User: What surface does this minibinder cover on its target, protein lgg-1?

Target: MKWAYKEENNFEKRRAEGDKIRRKYPDRIPVIVEKAPKSKLHDLDKKKYLVPSDLTVGQFYFLIRKRIQLRPEDALFFFVNNVIPQTMTTMGQLYQDHHEEDLFLYIAYSDESVYGGEVEKKE

Starting binder: GLSPEQQEAYKDGMELFLFYKKAQGNISPEKEKNYLSFLRDLFVEDYGFTEEQADQALAEFQAAQ

Predicted complex (target, then binder):
């Protein structure tokens, strides 16, 4: 996936910011949230979130659903390194396992359960 | 007061806080404060609350439990 946050901010800038956040706010997780490339969901106007370490993935779903104005019946999937995280996992655990070298956790969201919306070619 | 959009954010914030409290069970005052600080920042930065409006909302969330 091509992350807008990485295109707008070079690695050195991202790493310096991530390091500052982690030192100043050790109980918060810096997260970048962007729409998966082929998803038909609304783009978020805000990409960077500083969330409590003990917030679960399921609780973060609830937050994101509200921000993109999803109905209860609409599907939403998160992807971290192309894998759907379990809803009971905390953001702190997800960060420990999956943060990038710039010290940010990257989460893609989609209306489909397959990362990147990859499907068979149209016929 | 609050605009219609801010009123909806307030309602959503209350739901988020109560959901967090229920899901986490017994949480320390420090963890609750950190979560409330997260909601405060969301209200001010994303929904245009003044700091006083956000602090008042958080106080009301705490009183509601």
């Amino acid at each position: 996936m091509k992350w807008a946050y990485k295109e707008e901010n070079n690695f050195e800038k991202r790493r310096a910011e991530g390091d500052k956040i982690r030192r100043k706010y050790p109980d918060r997780i810096p997260v970048i949230v962007e729409k998966a490339p082929k998803s038909k969901l609304h783009d978020l106007d805000k990409k960077k979130y500083l969330v409590p370490s003990d917030l679960t993935v399921g609780q973060f779903y609830f937050l994101i659903r509200k921000r993109i104005q999803l109905r209860p019946e609409d599907a939403l999937f998160f992807f971290v390194n192309n894998v759907i995280p379990q809803t009971m996992t905390t953001m702190g655990q997800l960060y420990q396992d999956h943060h990038e070298e710039d010290l940010f956790l990257y989460i893609a969201y989609s209306d489909e359960s397959v990362y990147g919306g990859e499907v068979e070619k149209k016929e | 007061g609050l605009s219609p959009e801010q009123q909806e954010a307030y309602k959503d914030g209350m739901e988020l806080f109560l959901f967090y409290k229920k899901a986490q069970g017994n949480i320390s005052p420090e963890k609750e404060k950190n979560y409330l600080s997260f909601l405060r920042d969301l209200f001010v930065e994303d929904y245009g609350f003044t700091e006083e409006q956000a602090d008042q909302a958080l106080a009301e969330f705490q009183a509601a439990q």

Model: It covers a hydrophobic patch formed by target strand residues V51 and P52, loop residue L55 and helix residues F62 and L63. Around it lie the target's basic R28, K46, K66 and R67, acidic D27 and D54, and polar Q59. The 65-residue binder lays two helices across this surface. All structures and outcomes here come from computation, not measurement.

User: The first step changes the binder's Q to K at position 24 and S to Y at position 37. Q24 hydrogen-bonds to the backbone of target D54, and S37 to target R28. What happens?

Model: The pair is predicted to weaken binding, so the starting design remains the running best. No reliable pose emerges, though losing those hydrogen bonds is a plausible cause.

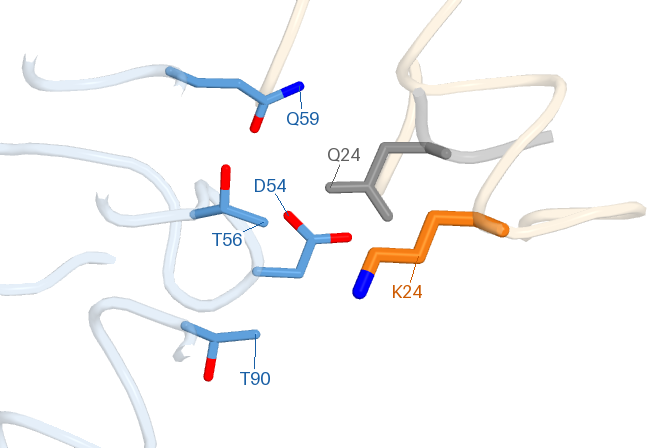
Q to K at position 24 (old side chain gray, new orange), with target D54, T56, Q59 and T90 in blue. In every panel, a dashed line is a polar contact in that particular model; some don't hold up in repeat predictions, and the text doesn't count them.

User: What about L to G at position 16 and F to W at position 38? L16 rests against target F62 and L63, and F38 against target V51 and P52.

Model: This is predicted to be damaging, and the binder's placement becomes uncertain. Both replacements alter hydrophobic contacts, so either could be responsible.

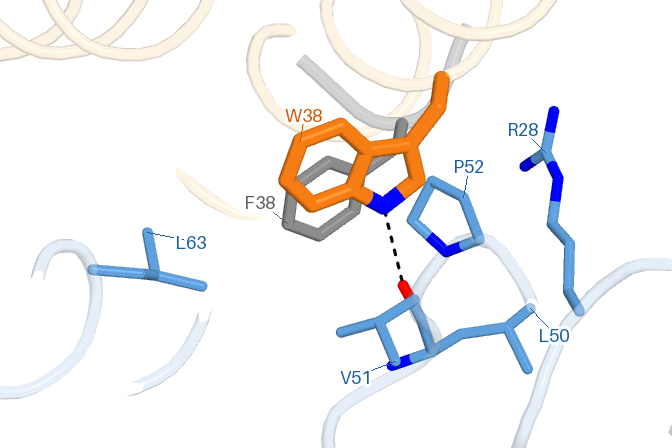
F to W at position 38, with target L50, V51, P52 and L63.

User: Next come F to G at position 19, Y to H at position 20 and Q to H at position 24, in the first helix. F19 touches target Q59, while Y20 and Q24 hydrogen-bond to target D54.

Model: These are predicted to be tolerated, leaving the running best unchanged. G19 hardly reaches target Q59, but both histidines hydrogen-bond to target D54, and H20 also bonds to Q59. Preserving this polar network may offset the missing phenyl ring.

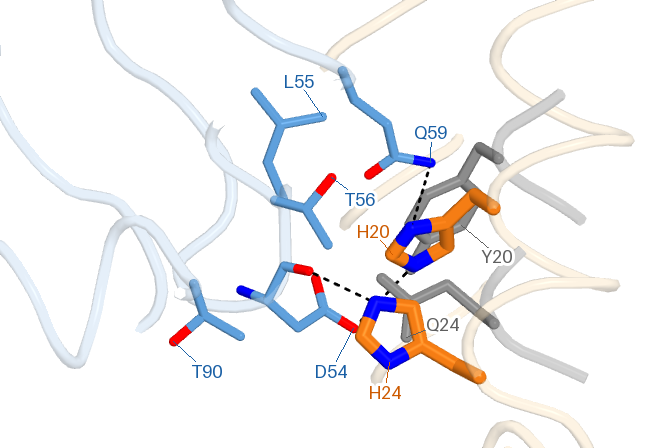
Y to H at position 20 and Q to H at position 24, with target D54 and Q59.

User: And L to Y at position 16 with F to D at position 38? Both old residues sit on the hydrophobic patch.

Model: Weaker binding is predicted, with no dependable pose. Burying a carboxylate against target V51 and P52 would likely be costly, although the tyrosine may contribute.

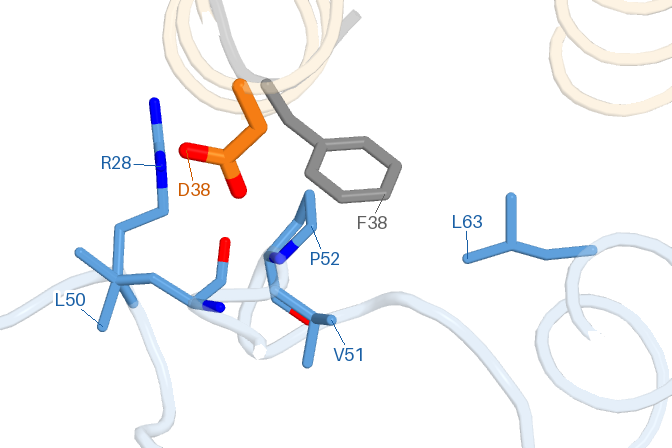
F to D at position 38, overlaid on the earlier pose, with target V51 and P52.

User: How about Y to H at position 20 and N to Y at position 34? Y20 hydrogen-bonds to target D54, and N34 to target R28 and the D27 backbone.

Model: The combination is predicted to be severely damaging, and no clear pose results. H20 is tolerated in an earlier combination, so suspicion falls on the bulky tyrosine replacing a compact hydrogen-bonding residue.

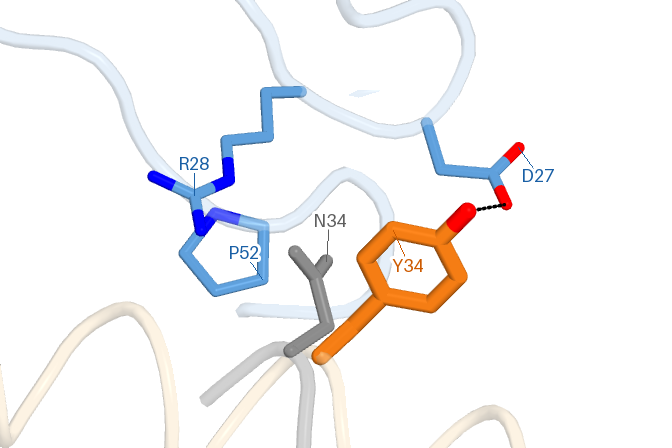
N to Y at position 34, with target D27, R28 and P52.

User: What of Y to H at position 35 and F to R at position 38? Y35 lies against target P52 and L55, beside F38 on the strand.

Model: Predicted binding weakens sharply, leaving the pose unresolved. More polar side chains probably make a poor cover for this nonpolar surface.

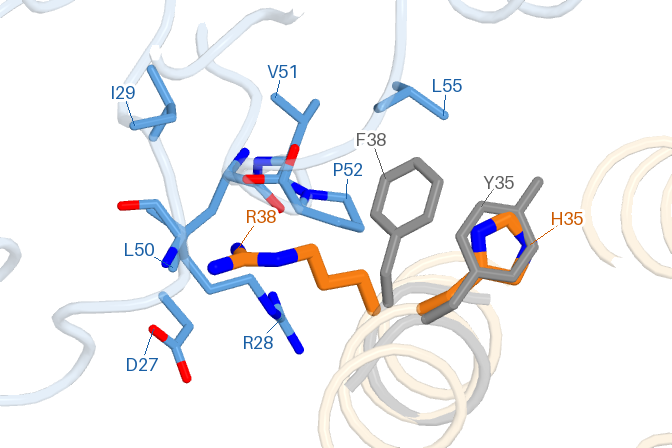
Y to H at position 35 and F to R at position 38, overlaid on the earlier pose, with target V51, P52 and L55.

User: Suppose the step is F to L at position 38 and E to Y at position 45. F38 covers the strand, and E45 forms a salt bridge with target K46.

Model: It is predicted to be highly damaging. There is no trustworthy pose, but leucine may underfill the ring's space, and tyrosine cannot supply the salt bridge.

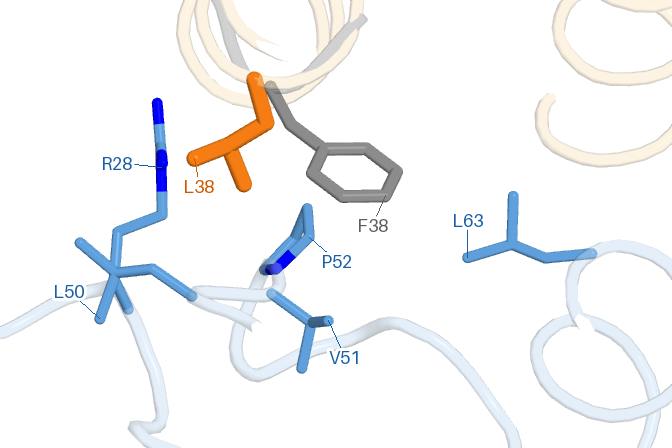
F to L at position 38, overlaid on the earlier pose, with target L50, V51, P52 and L63.

User: What about A to T at position 23 and K to G at position 31? A23 only grazes target Q59, and K31 target D54.

Model: This is predicted to strengthen binding greatly and becomes the running best. T23 hydrogen-bonds to target Q59, as binder Q24 now does too, while G31 stays marginal. The richer polar network may explain the gain, though neither replacement is tested alone.

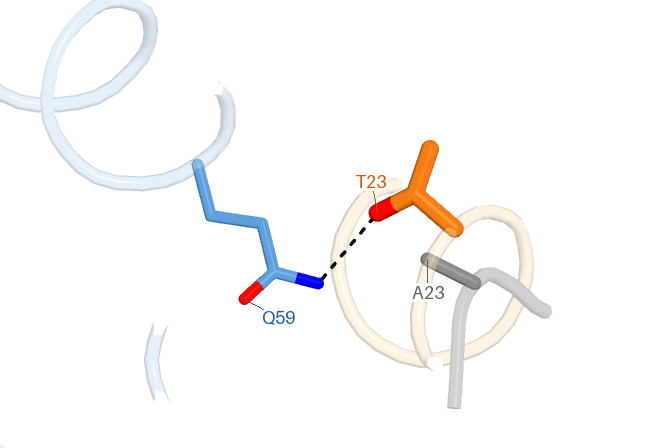
A to T at position 23, with target Q59.

User: From that design, what do D to Y at position 12 and F to H at position 38 do? D12 pairs with target K66, and F38 nestles among target L50, V51, P52 and L63.

Model: They are predicted to weaken binding and are dropped. The pose shifts: Y12 meets target F62, and H38 touches target P52 and L55 and hydrogen-bonds to D54. Histidine may prefer these more polar surroundings, and the lost salt bridge could also matter.

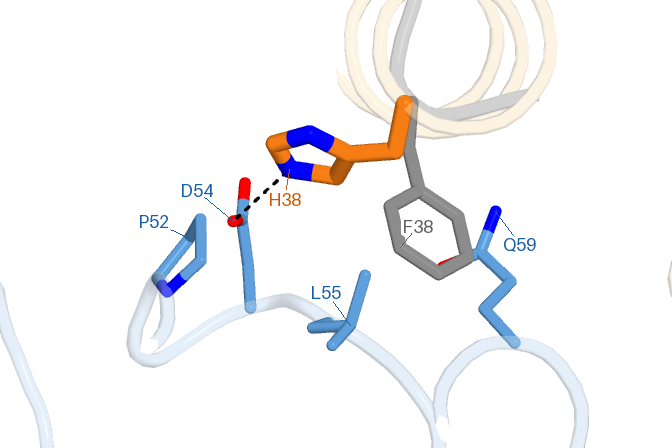
F to H at position 38, with the old binder overlaid on the new pose and target P52, D54 and L55.

User: Consider Y to F at position 20, F to V at position 38 and E to H at position 45. The old residues engage target D54, the hydrophobic patch and target K46, respectively.

Model: A large loss of binding is predicted, without a credible pose. A hydroxyl, a large nonpolar surface and a negative charge disappear together, so the blame cannot be divided.

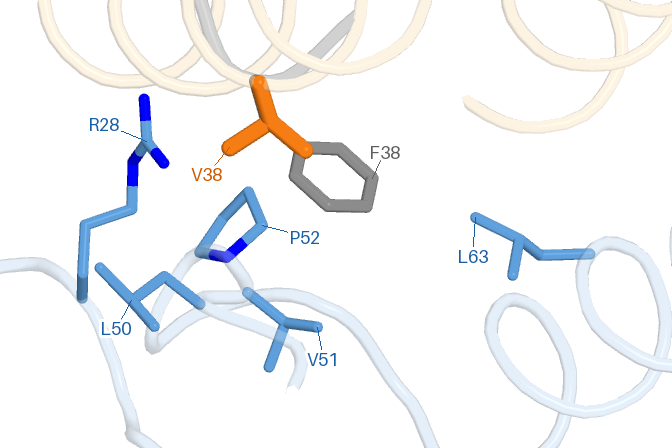
F to V at position 38, overlaid on the earlier pose, with target L50, V51, P52 and L63.

User: And E to K at position 8, M to R at position 14 and L to G at position 16? E8 and M14 make no lasting target contact, while L16 touches target F62, L63 and K66.

Model: The set is predicted to be advantageous and becomes the running best. K8 brushes target K66 and Q69, R14 has no stable partner, and G16 scarcely meets target F62. These contacts do not explain the gain, but L16 appears dispensable here.

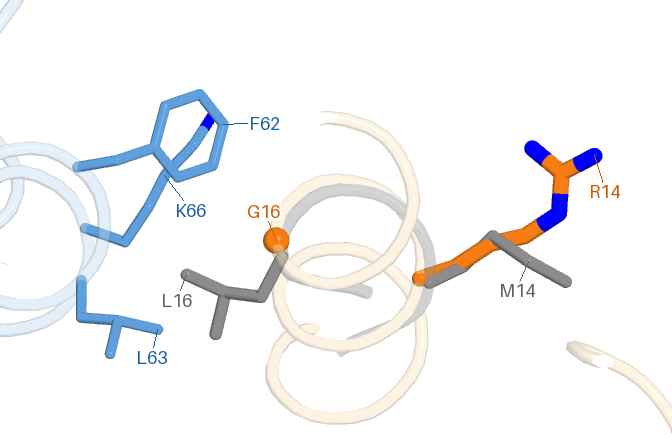
L to G at position 16 and M to R at position 14, with target F62, L63 and K66.

User: What about E to D at position 15 and L to H at position 42? E15 touches target F62 and pairs with K66, and L42 skims target K46 and R67.

Model: Binding is predicted to weaken. D15 keeps the same partners and H42 just reaches target R67, so the cause is unclear. Aspartate's lower helix propensity is one possibility.

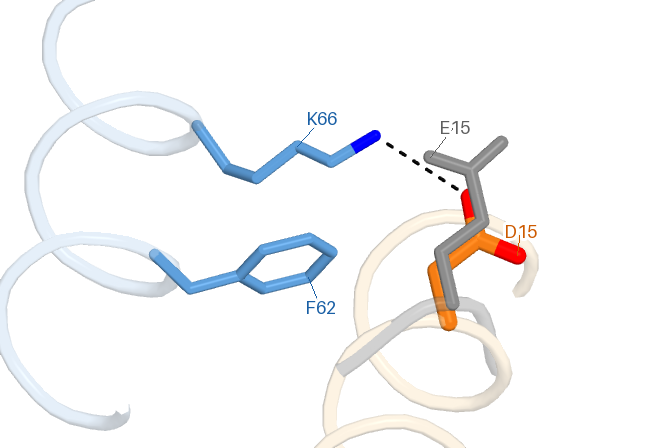
E to D at position 15, with target F62 and K66.

User: How do Q to E at position 24 and F to L at position 38 fare? Q24 hydrogen-bonds to target D54 and Q59, and F38 occupies the hydrophobic patch.

Model: They are predicted to be very damaging, and no pose is convincing. Glutamate cannot donate hydrogen bonds as glutamine does and may repel target D54, while leucine may again fit poorly.

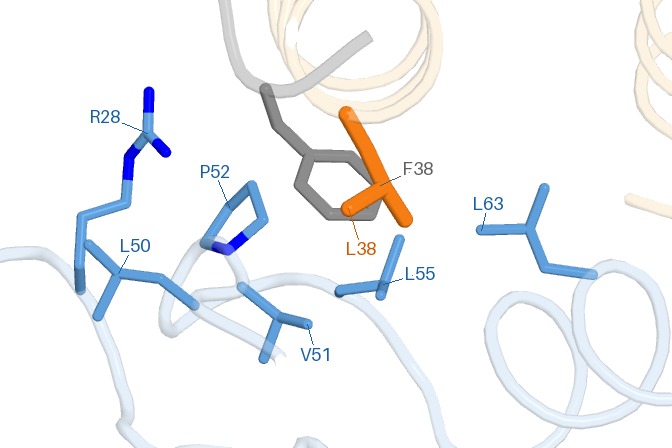
F to L at position 38, with target L50, V51, P52 and L63.

User: What if the replacements are Y to R at position 20 and Q to L at position 24? Both old residues hydrogen-bond with target D54 and Q59.

Model: That is predicted to weaken binding. R20 forms a salt bridge with target D54 and bonds to Q59, but L24 makes only glancing contacts, and binder T23 loses its bond to Q59. The new charge pair seemingly cannot repay the disrupted network.

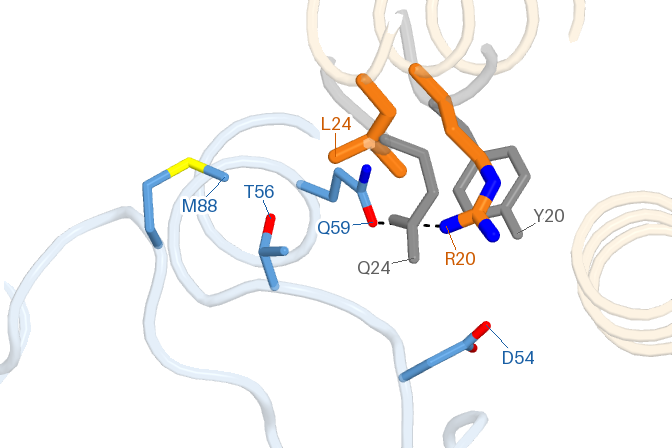
Y to R at position 20 and Q to L at position 24, with target D54, T56, Q59 and M88.

User: And F to I at position 19 with D to E at position 46? F19 leans on target Q59 and F62, and binder D46 pairs with target K46 and R67.

Model: The prediction is much weaker binding, with no settled pose. Glycine at 19 is tolerated in an earlier combination, so ring loss alone is an unlikely explanation. Isoleucine's branching or glutamate's extra length may be the problem.

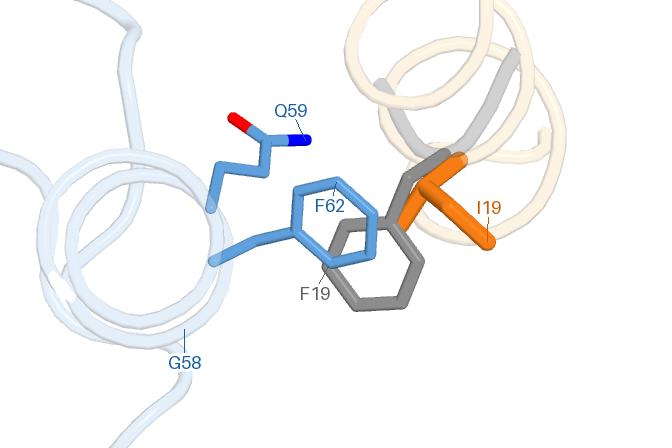
F to I at position 19, overlaid on the earlier pose, with target G58, Q59 and F62.

User: What about K to I at position 21 and L to I at position 42? K21 has no persistent target contact, and L42 lightly meets target K46 and R67.

Model: This step is predicted to strengthen binding and gives a new running best. Neither isoleucine adds contacts, although binder Y20 settles against target D54 and binder N34 regains its bond to the target's D27 backbone. Those shifts also accompany a damaging step, so the reason remains uncertain.

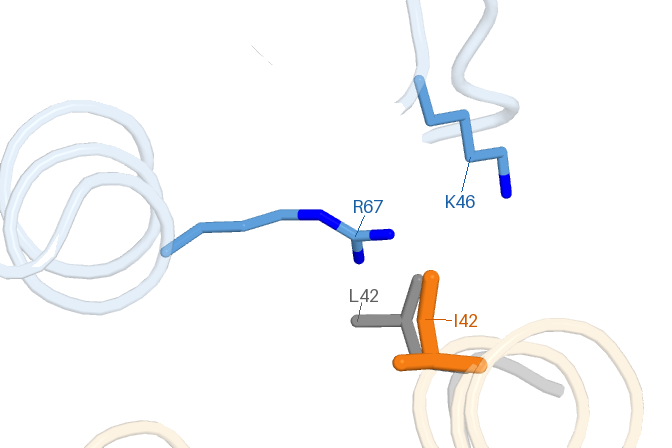
L to I at position 42, with target K46 and R67.

User: Then G to N at position 1, I to P at position 27 and K to A at position 33? The first two sit in loops, the third in the second helix, and none holds a target contact.

Model: They are predicted to be tolerated but are not carried forward. Binder N34 gains a bond to target R28, yet the new residues stay off the interface, which probably explains the lack of effect.

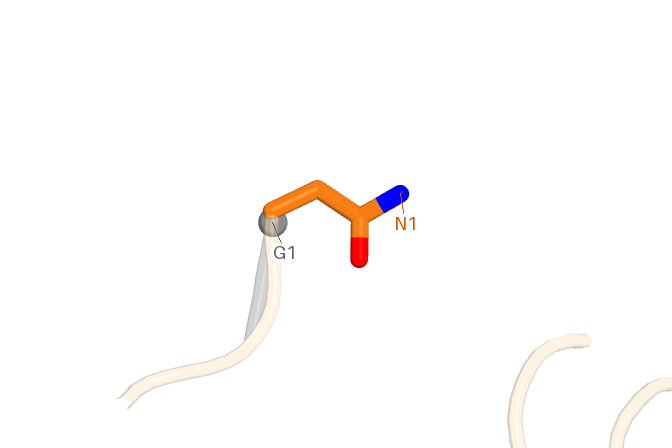
G to N at position 1, with no target residue nearby.

User: And E to K at position 5 with K to A at position 33? Neither helical residue consistently touches the target.

Model: Predicted binding is essentially unchanged, and the running best stands. Neither new residue engages the target, so charge here seems to matter little.

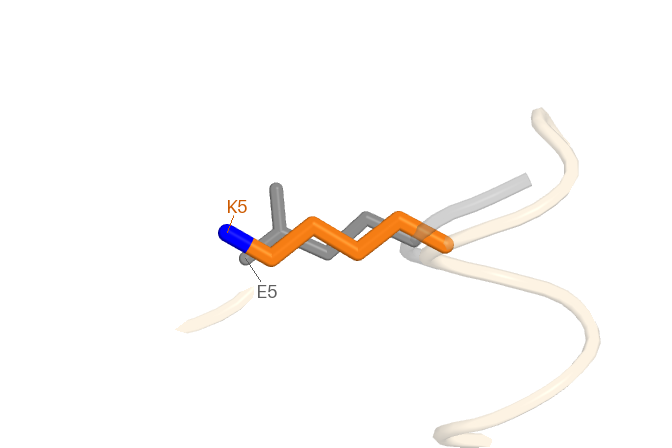
E to K at position 5, with no target residue nearby.

User: Which design is best overall?

Model: It is this one: GLSPEQQKAYKDGREGFLFYIKTQGNISPEGEKNYLSFLRDIFVEDYGFTEEQADQALAEFQAAQ

It carries K8, R14, G16, I21, T23, G31 and I42, and is predicted to bind far more strongly than the start, with a confidently modelled interface.

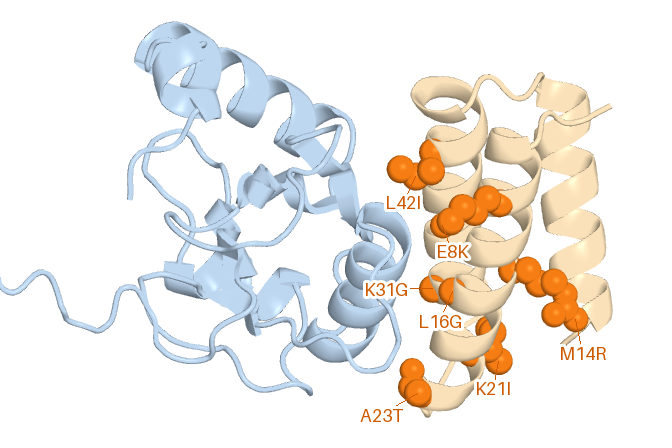
The whole final complex, with the target pale blue, the binder pale orange and side chains that differ from the start as orange spheres.

User: What does this target want from a binder?

Model: The predictions favor a hydrophobic center, with binder F38 on target L50, V51, P52 and L63, flanked by binder Y35 on L55 and binder F19 on F62. Every step replacing F38 fares worse, although each includes other replacements.

Beside that center, they favor neutral hydrogen-bonding side chains at binder positions 20, 23 and 24, facing target D54 and Q59. Tyrosine, threonine and glutamine serve in the best design, and histidine appears acceptable at 20 and 24. Compact polar residues at 34 and 37 suit the target's D27 backbone and R28.

At the rim, they favor acids: binder E15 for target K66, binder D41 for target R28, and binder D46 for target K46 and R67. Position 16 can do without a large side chain.

With the caution that these replacements come in combinations, the predictions argue against replacing F38, putting charged or aliphatic residues at 24, placing bulky rings at 34 or 37, and disturbing the acidic rim.